The target is the bacterial protein ApaG: MTDETVYERTTEGITVRVLPIFLDEQSEPERGHYLWAYQVLIVNRGARTVQLMRRHWIVTDAFGRVQEVEGEGVVGEQPILAPGAQFDYTSGTPLPTPSGFMGGSYLMRDDTGRELTVAIPTFSLNSPESAGHLH

The starting nanobody, numbered sequentially like the target: QVKLQESGGGLVQPGGSLRLSCASSVPIFKRNITGWYRQAPGKQRELVAGIFSPDRLRYADSVKGRFTISRDDAKNTVFLQMNSLTTEDTAVYYCNALEIRPGDNENYWGQGTQVTVSS

Backbone model:
Amino acid sequence: MTDETVYERTTEGITVRVLPIFLDEQSEPERGHYLWAYQVLIVNRGARTVQLMRRHWIVTDAFGRVQEVEGEGVVGEQPILAPGAQFDYTSGTPLPTPSGFMGGSYLMRDDTGRELTVAIPTFSLNSPESAGHLH
Amino acid sequence: QVKLQESGGGLVQPGGSLRLSCASSVPIFKRNITGWYRQAPGKQRELVAGIFSPDRLRYADSVKGRFTISRDDAKNTVFLQMNSLTTEDTAVYYCNALEIRPGDNENYWGQGTQVTVSS
């Protein structure tokens, strides 16, 4: 039932895993409205406590048009992750095309006050329409 | 204006069952991502179960086989059936709807309902 491609990247012991999910019932392809959810898991495999301060998303459609989203926290939270802790959340994005991709970074602050940029893995946004034409 | 209201929480013995309900003031669940989240004392909020589409349900590994999420669109209500409860299920349970829009997404949260599993 589930179509699962999982994307993962680690920056200084912080692992970001993303599972994109095309929302076929909520999308309206004939109107150019394509929607994806993405489930994010953040795991602190490092030795220091970190806090997620800001997010920066870069969203690219099939024509190469870029939109950026930047703000404080994720889903209204700035989670604090002790060593070994994890945080998961779900968010989503629209595209005007049946495919595209996303990526970006989180700005985090560790328990010494040092900031670090944690990479979000670049992941594909695919739909059944684009999957039939991917080859 | 969207308001979400949870109900059905309470005190239950291990092995027991509860059914949580989340009613919306407007029709919102059918075309949005809907989920139940929980937060236990000293822990981060976690997804328990989600409806991404009628045939795409997601469950936390810790609740698979015991919990079932469902939706009644005529009543603007989403449910969480919780069976075989253990003390590790004690938490405040929150209903969520995520509306994906061009430009900016909207998250709607209820105020939460307490579930306490105690022997």
């Amino acid at each position: 039932m589930t179509d699962e491609t999982v994307y993962e990247r680690t920056t200084e012991g912080i692992t970001v895993r993303v599972l994109p999910i095309f929302l076929d019932e909520q999308s309206e392809p004939e109107r150019g409205h394509y929607l994806w959810a993405y489930q994010v898991l953040i795991v602190n495999r490092g030795a220091r406590t970190v806090q997620l301060m800001r997010r920066h998303w870069i969203v690219t459609d099939a024509f190469g048009r870029v939109q950026e989203v930047e703000g404080e926290g994720v889903v209204g939270e700035q989670p604090i992750l002790a060593p070994g802790a994890q945080f998961d959340y779900t968010s989503g994005t629209p595209l005007p095309t049946p495919s595209g991709f996303m990526g970006g970074s989180y700005l985090m602050r560790d328990d010494t006050g040092r900031e670090l940029t944690v990479a979000i893995p670049t992941f594909s946004l695919n739909s059944p329409e684009s999957a039939g034409h991917l080859h | 204006q969207v308001k979400l209201q949870e109900s059905g929480g309470g005190l239950v013995q291990p092995g027991g069952s509860l059914r949580l309900s989340c009613a919306s003031s407007v029709p919102i669940f059918k075309r949005n991502i809907t989920g139940w989240y929980r937060q236990a004392p000293g822990k981060q909020r976690e997804l328990v179960a989600g409806i991404f589409s009628p045939d795409r349900l997601r469950y936390a590994d810790s609740v698979k086989g015991r919990f079932t999420i469902s939706r009644d669109d005529a009543k603007n209500t989403v449910f969480l059936q919780m069976n075989s409860l253990t003390t590790e299920d004690t938490a405040v349970y929150y209903c969520n709807a995520l509306e994906i829009r061009p430009g900016d997404n909207e998250n709607y949260w209820g105020q939460g309902t307490q579930v306490t599993v105690s022997s």

All structures and binding effects here are computed estimates, and none has been tested experimentally.

Carrying Phe52→Glu/Asp55→Leu/Leu98→Met, the binder is predicted to hold the target about as well as the starting design, which remains the incumbent. In CDR2, Glu52 gives up the ring's packing on target Ile21, Leu23 and Ala37 but hydrogen-bonds to target Gln39 and Thr90. Leu55 removes a like charge near target Asp24, while Met98 in CDR3 loses Thr90. Gains and losses may cancel.

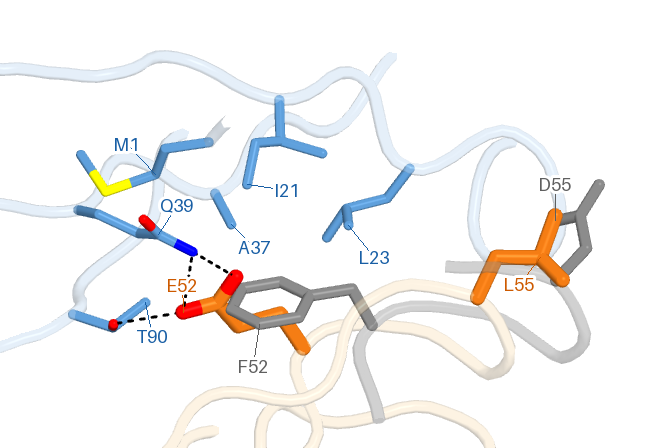
Phe52→Glu/Asp55→Leu near target Ile21, Leu23, Gln39 and Thr90, with old side chains gray, new ones orange and target residues blue. Throughout, dashed lines are the polar contacts of just the one model drawn; some don't hold up in repeat predictions, and the text doesn't count them.

Ser53→Asp/Pro54→Arg/Ile100→His renders the binder far less potent in the prediction. No reliable pose emerges, so the cause is uncertain. Asp53 could be repelled by target Asp24 and Glu25, and histidine may fit poorly where CDR3's Ile100 lay against target Leu35 and Gly92 through Pro94.

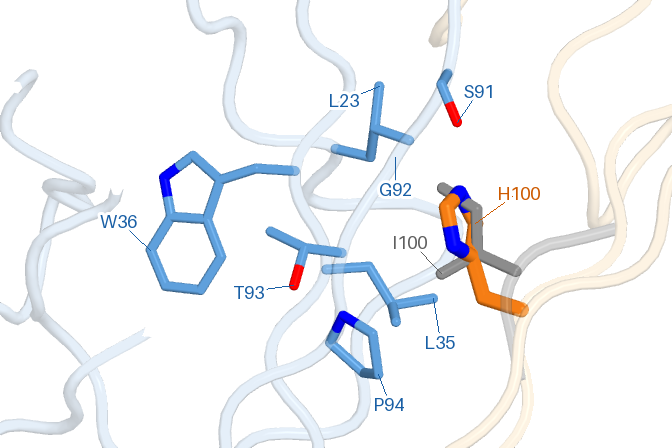
Ile100→His by target Leu35, Gly92, Thr93 and Pro94.

With Arg31→Asn/Arg58→Tyr/Asn105→Asp, predicted binding goes down. Tyr58 only grazes target Gln39, which the arginine both hydrogen-bonded and packed against, and binder Ile100 loses target Pro94. Those losses may outweigh the hydrogen bond Asp105 adds to target Ser91. Position 31 in CDR1 stays peripheral.

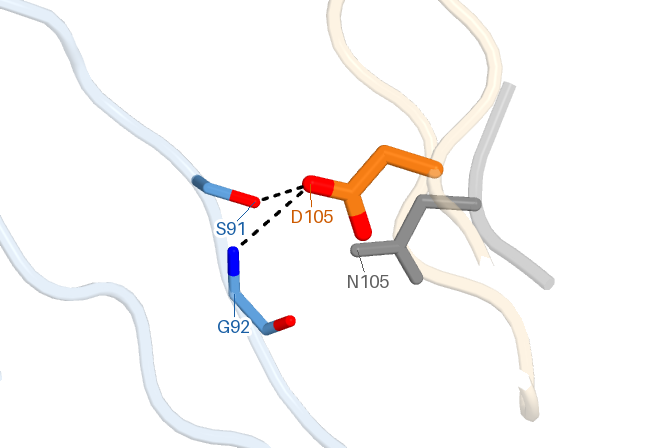
Asn105→Asp beside target Ser91 and Gly92.

Next is Asn32→Leu/Pro54→Phe/Leu98→Arg, and modeled affinity worsens sharply. The binder cannot be placed with confidence, leaving no new contacts to read. Possibly Arg98 forces a long, charged side chain into leucine's spot on target Thr90 and Ser91, or Phe54 suits target Glu25 poorly.

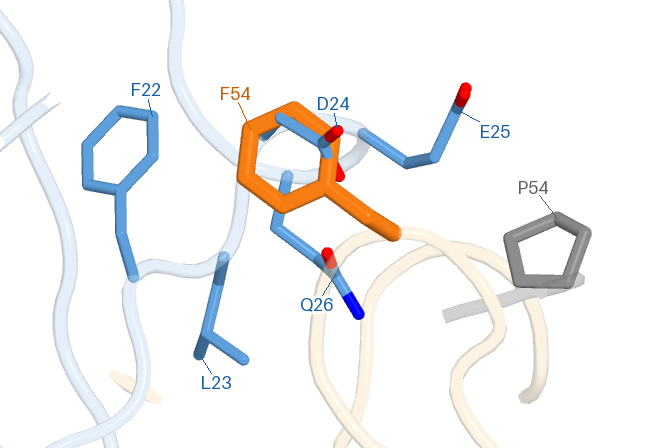
Pro54→Phe, laid onto the earlier pose, near target Asp24, Glu25 and Gln26.

The model suggests that Phe52→Leu/Ser53→Ala/Arg101→Ser hardly affects recognition, so the incumbent stays. Leu52 keeps the backbone hydrogen bond to target Gln26 but packs only on Gln39, and positions 53 and 101 remain marginal. New packing elsewhere, including binder Ile33 on target Thr90, may compensate for the missing ring.

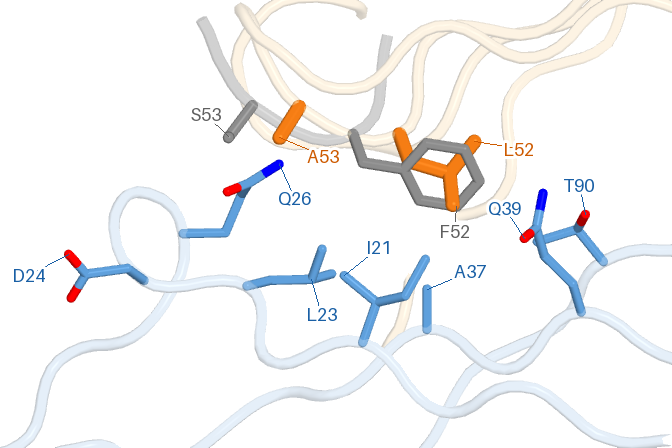
Phe52→Leu/Ser53→Ala near target Ile21, Leu23, Gln26 and Gln39.

For Ser53→Thr/Pro54→Lys/Pro102→Trp, predicted engagement of the target intensifies, and this variant becomes the incumbent. Thr53, a methyl group larger than serine, packs on target Leu23 and Glu25. Lys54 makes a backbone hydrogen bond to Glu25, plausibly using the amide hydrogen that proline lacks. In CDR3, Trp102 spreads over target His33, Pro94, Leu95 and Pro96, where proline merely brushed Pro94. Any of these could contribute.

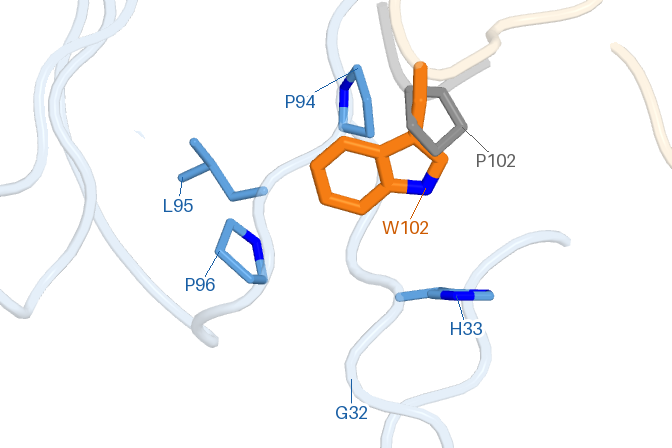
Pro102→Trp against target His33, Pro94, Leu95 and Pro96.

Carrying Arg31→Tyr/Ile33→Lys/Phe52→Tyr, the binder forms a weaker predicted interaction than the incumbent does. Tyr31 and Tyr52 add hydrogen bonds to target Gln26 and Thr90, respectively. However, Lys33 leaves target Leu23 and Ala37 for Thr90, and binder Trp102 loses target Leu95 and Pro96. A charge may be unwelcome beside the nonpolar patch that Ile33 covered.

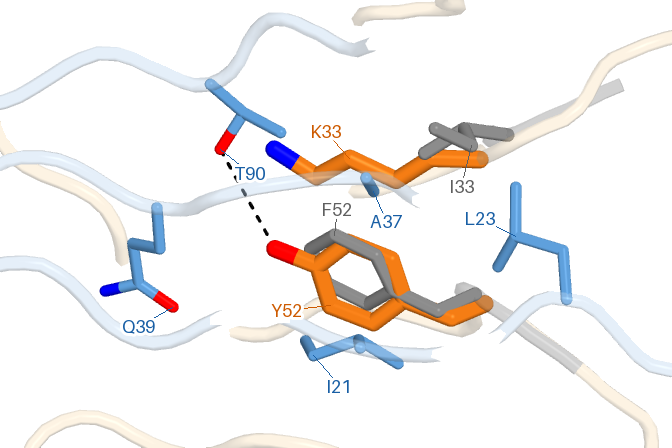
Ile33→Lys/Phe52→Tyr near target Leu23, Ala37 and Thr90.

Arg58→Leu/Asn105→Asp/Asn107→Tyr makes the binder more potent in the model and is carried forward. Position 107 in CDR3 had no stable contact, but tyrosine packs on target Val75 and hydrogen-bonds to the Thr90 backbone. Leu58 keeps the packing on target Gln39 without the hydrogen bond, and framework Leu47 gains a backbone hydrogen bond to target Asp88. Asp105 bonds just as the incumbent's asparagine did, so Tyr107 is the likelier contributor, though it is not isolated.

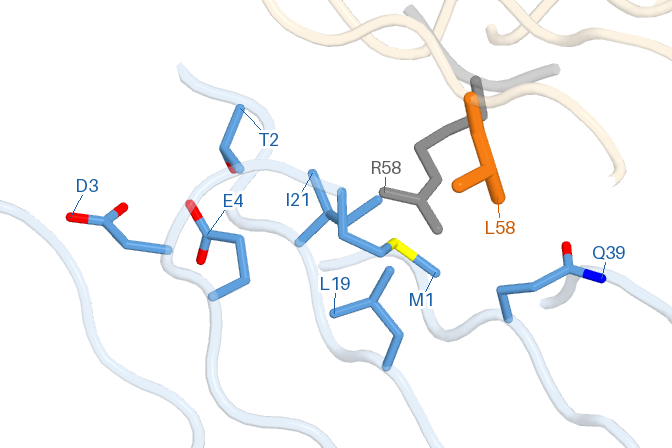
Arg58→Leu near target Leu19, Ile21 and Gln39.

With Asn32→Gln/Ile33→Trp/Leu98→Ile/Tyr107→Arg, predicted binding falls steeply. Trp33 trades target Leu23 for Thr90, which Ile98 now hardly reaches. Arg107 preserves tyrosine's contacts and Gln32 stays peripheral, so I suspect excess bulk at 33 or the altered branching at 98.

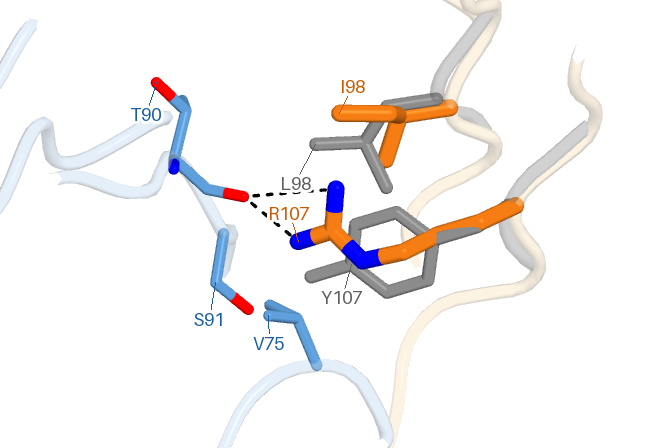
Leu98→Ile/Tyr107→Arg by target Val75, Thr90 and Ser91.

Next comes Ile33→Phe/Ile100→Phe/Asp105→Asn/Tyr107→Gln, for which computed affinity is much worse. Again a ring at 33 abandons target Leu23. Phe100 reaches Leu23 but loses target Thr93, Gln107 drops the bond to the Thr90 backbone, and Asn105 bonds as before. Framework Gln44 and Leu47 also lose contacts with target Phe87 and Asp88, suggesting that the larger side chains disturb the binder's seating.

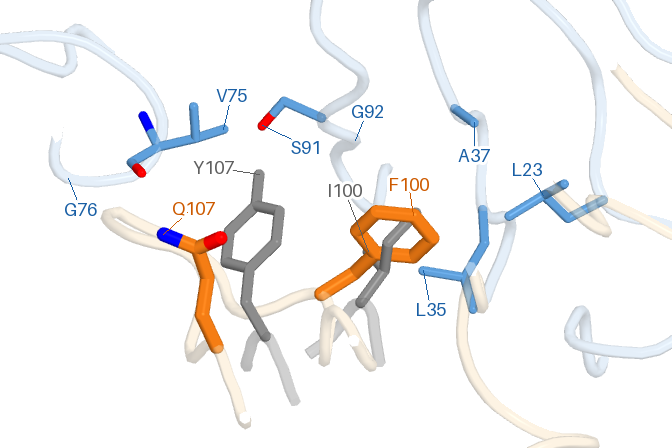
Ile100→Phe/Tyr107→Gln near target Leu23, Ala37, Val75 and Gly92.

Modeling suggests that Ile33→Val/Asp55→Ser/Leu57→Ile/Glu106→Val enhances recognition, making this the incumbent. The changed residues' contacts do not explain it: Val33 still packs on target Leu23, and the others make no lasting contact. Elsewhere, binder Leu58 moves from target Gln39 to Ile21, and Trp102 gains target Val59 and Val69. Removing acidic side chains might also help against this acidic target.

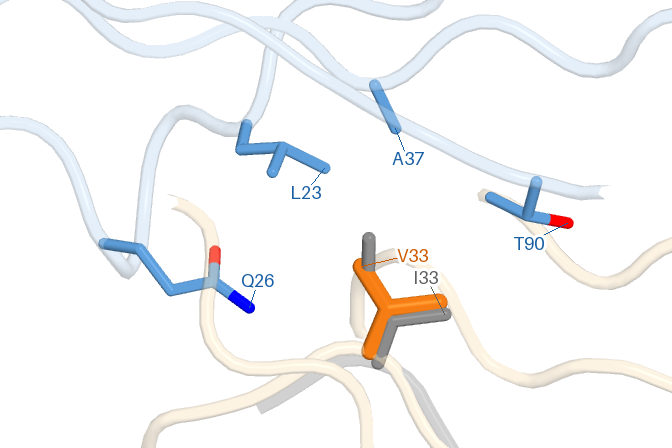
Ile33→Val beside target Leu23 and Ala37.

For Arg31→Ser/Phe52→Asn/Lys54→Glu/Tyr107→Met, predicted engagement wanes greatly and the pose changes. Asn52 ends up by target Leu19, Pro20 and Ile21, Glu54 leaves target Glu25 for Asn126, and Ser31 and Met107 have no stable partner. Charge repulsion from Glu25, together with losing the rings at 52 and 107, could explain the move.

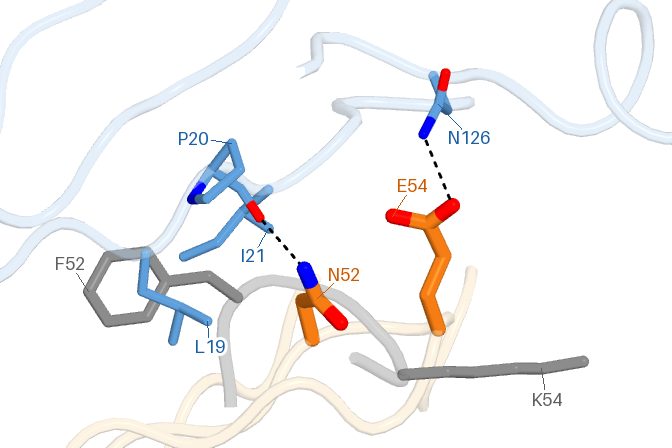
Phe52→Asn/Lys54→Glu, with the old binder laid onto the new pose, near target Leu19, Pro20, Ile21 and Asn126.

Carrying Lys30→Ser/Val33→Ile/Trp102→Val, the binder roughly matches the incumbent in predicted strength and does not replace it. Lys30 was peripheral, and Ile33 covers target Leu23 as valine did. Val102 keeps target Pro94 but loses Val59, Gln67 and Val69, so tryptophan's broad footprint appears dispensable here.

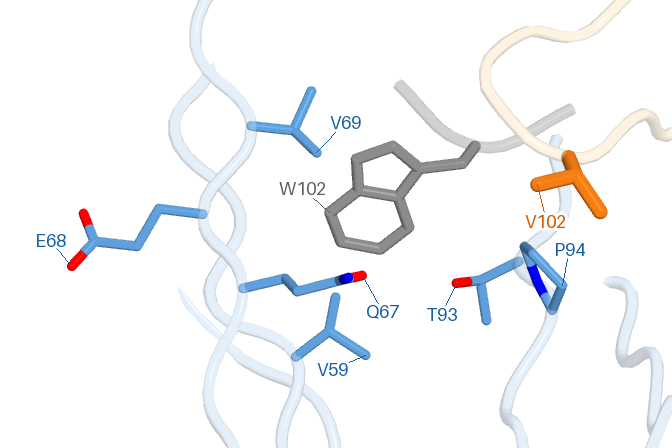
Trp102→Val near target Val59, Gln67, Val69 and Pro94.

Arg31→Asn/Ile100→Pro/Tyr107→Thr leaves the binder less potent, according to the model. Pro100 retains only target Gly92, losing Leu35, Ala37 and Thr93, while Thr107 no longer holds target Val75 or Thr90. Asn31 remains marginal, so the shorter reach of the CDR3 side chains is the likely cost.

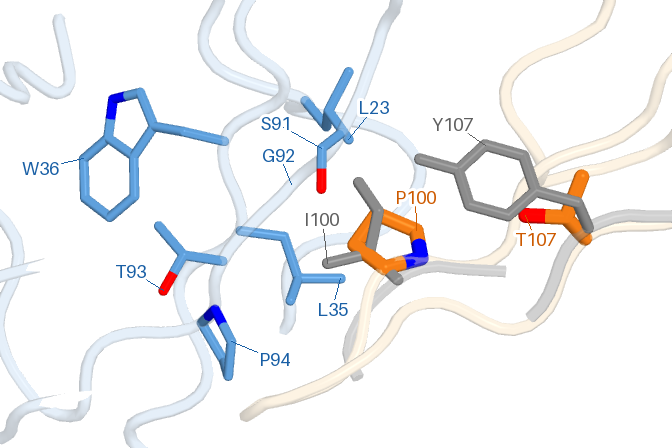
Ile100→Pro/Tyr107→Thr, with target Leu35, Gly92, Thr93 and Pro94.

With Arg31→Asn/Val33→Ser/Phe52→Val/Gly103→Gln, predicted binding drops a long way. Ser33 loses target Leu23 and Val52 keeps only target Ile21, probably leaving the nonpolar patch poorly covered. Gln103 also forfeits glycine's backbone hydrogen bond to target Arg55. New polar contacts, from Asn31 to target Gln26 and Lys54 to target Glu25, do not make up the difference.

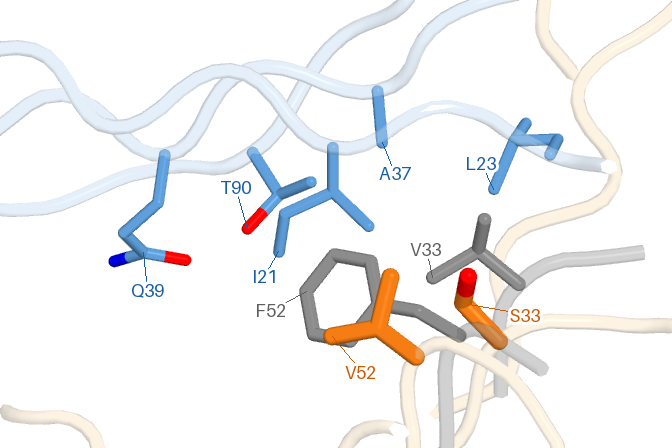
Val33→Ser/Phe52→Val near target Ile21, Leu23, Ala37 and Thr90.

Then there is Arg56→Gly/Gly103→Ala/Asp104→Glu/Tyr107→Asp, where modeled affinity worsens severely. Gly56 loses arginine's salt bridge to target Glu4 and its packing on Ile21. Ala103 and Glu104 both let go of target Arg55, although glutamate keeps the charge, which suggests that loop geometry matters. Asp107 makes no stable contact either, so the blame cannot be assigned to one change.

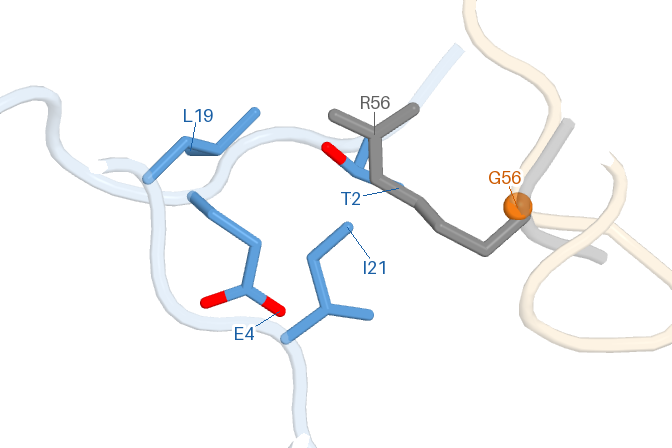
Arg56→Gly near target Thr2, Glu4 and Ile21.

The model suggests that Lys30→Asn/Ile100→Asn/Tyr107→Arg leaves recognition about the same, and the incumbent stays. Asn30 gives up only a glancing contact. Asn100 packs on target Leu35 and Gly92 and hydrogen-bonds to the Gly92 backbone, perhaps offsetting lost packing on Ala37 and Thr93. Arg107 again reproduces tyrosine's contacts with target Val75 and Thr90, which argues against it having caused the earlier drop.

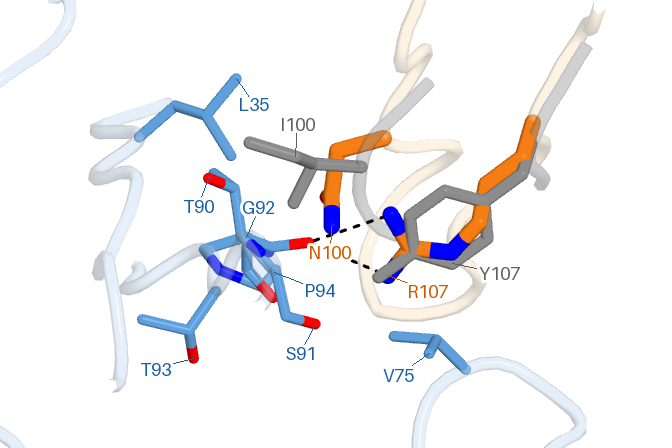
Ile100→Asn/Tyr107→Arg near target Leu35, Val75, Thr90 and Gly92.

The best design overall carries Ile33→Val/Ser53→Thr/Pro54→Lys/Asp55→Ser/Leu57→Ile/Arg58→Leu/Pro102→Trp/Asn105→Asp/Glu106→Val/Asn107→Tyr. It is predicted to bind far better than the start, with a confidently modeled interface.

Its sequence: QVKLQESGGGLVQPGGSLRLSCASSVPIFKRNVTGWYRQAPGKQRELVAGIFTKSRILYADSVKGRFTISRDDAKNTVFLQMNSLTTEDTAVYYCNALEIRWGDDVYYWGQGTQVTVSS

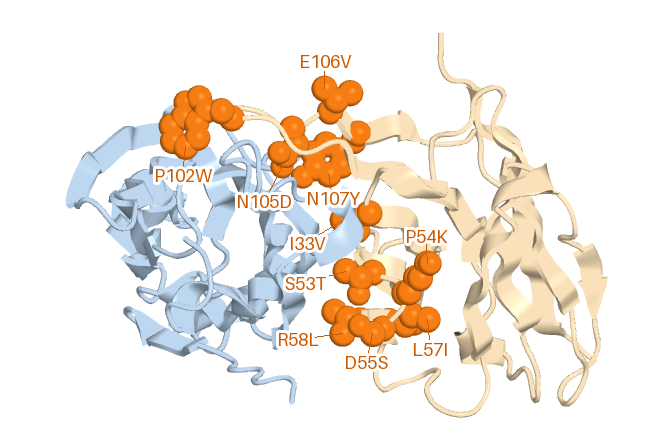
The final complex, with the target pale blue, the binder pale orange and side chains that differ from the start as orange spheres.

Since changes always came in groups, the preferences at single positions are inferences. The predictions favor nonpolar cover for target Ile21, Leu23 and Ala37: valine or isoleucine at binder position 33, with Phe52, Thr53 and Leu58, although 52 tolerated leucine and glutamate early on. Binder Lys54 and Arg56 suit the acidic edge at target Glu25 and Glu4.

Along target Thr90 to Pro94, the predictions favor binder Leu98, a medium-sized residue at 100 (isoleucine or asparagine) and a hydrogen-bonding aspartate or asparagine at 105. Position 102 accepts tryptophan or valine, Gly103 and Asp104 hold target Arg55, and 107 seems to need tyrosine or arginine to span target Val75 and the Thr90 backbone. Framework Tyr37, Gln44, Arg45 and Leu47 add polar contacts to target Thr90, Ile80, Glu77 and Asp88, respectively.

The predictions argue against aromatic or polar residues at binder position 33, acids at 53 or 54, arginine at 98, proline or rings at 100, and short side chains at 107.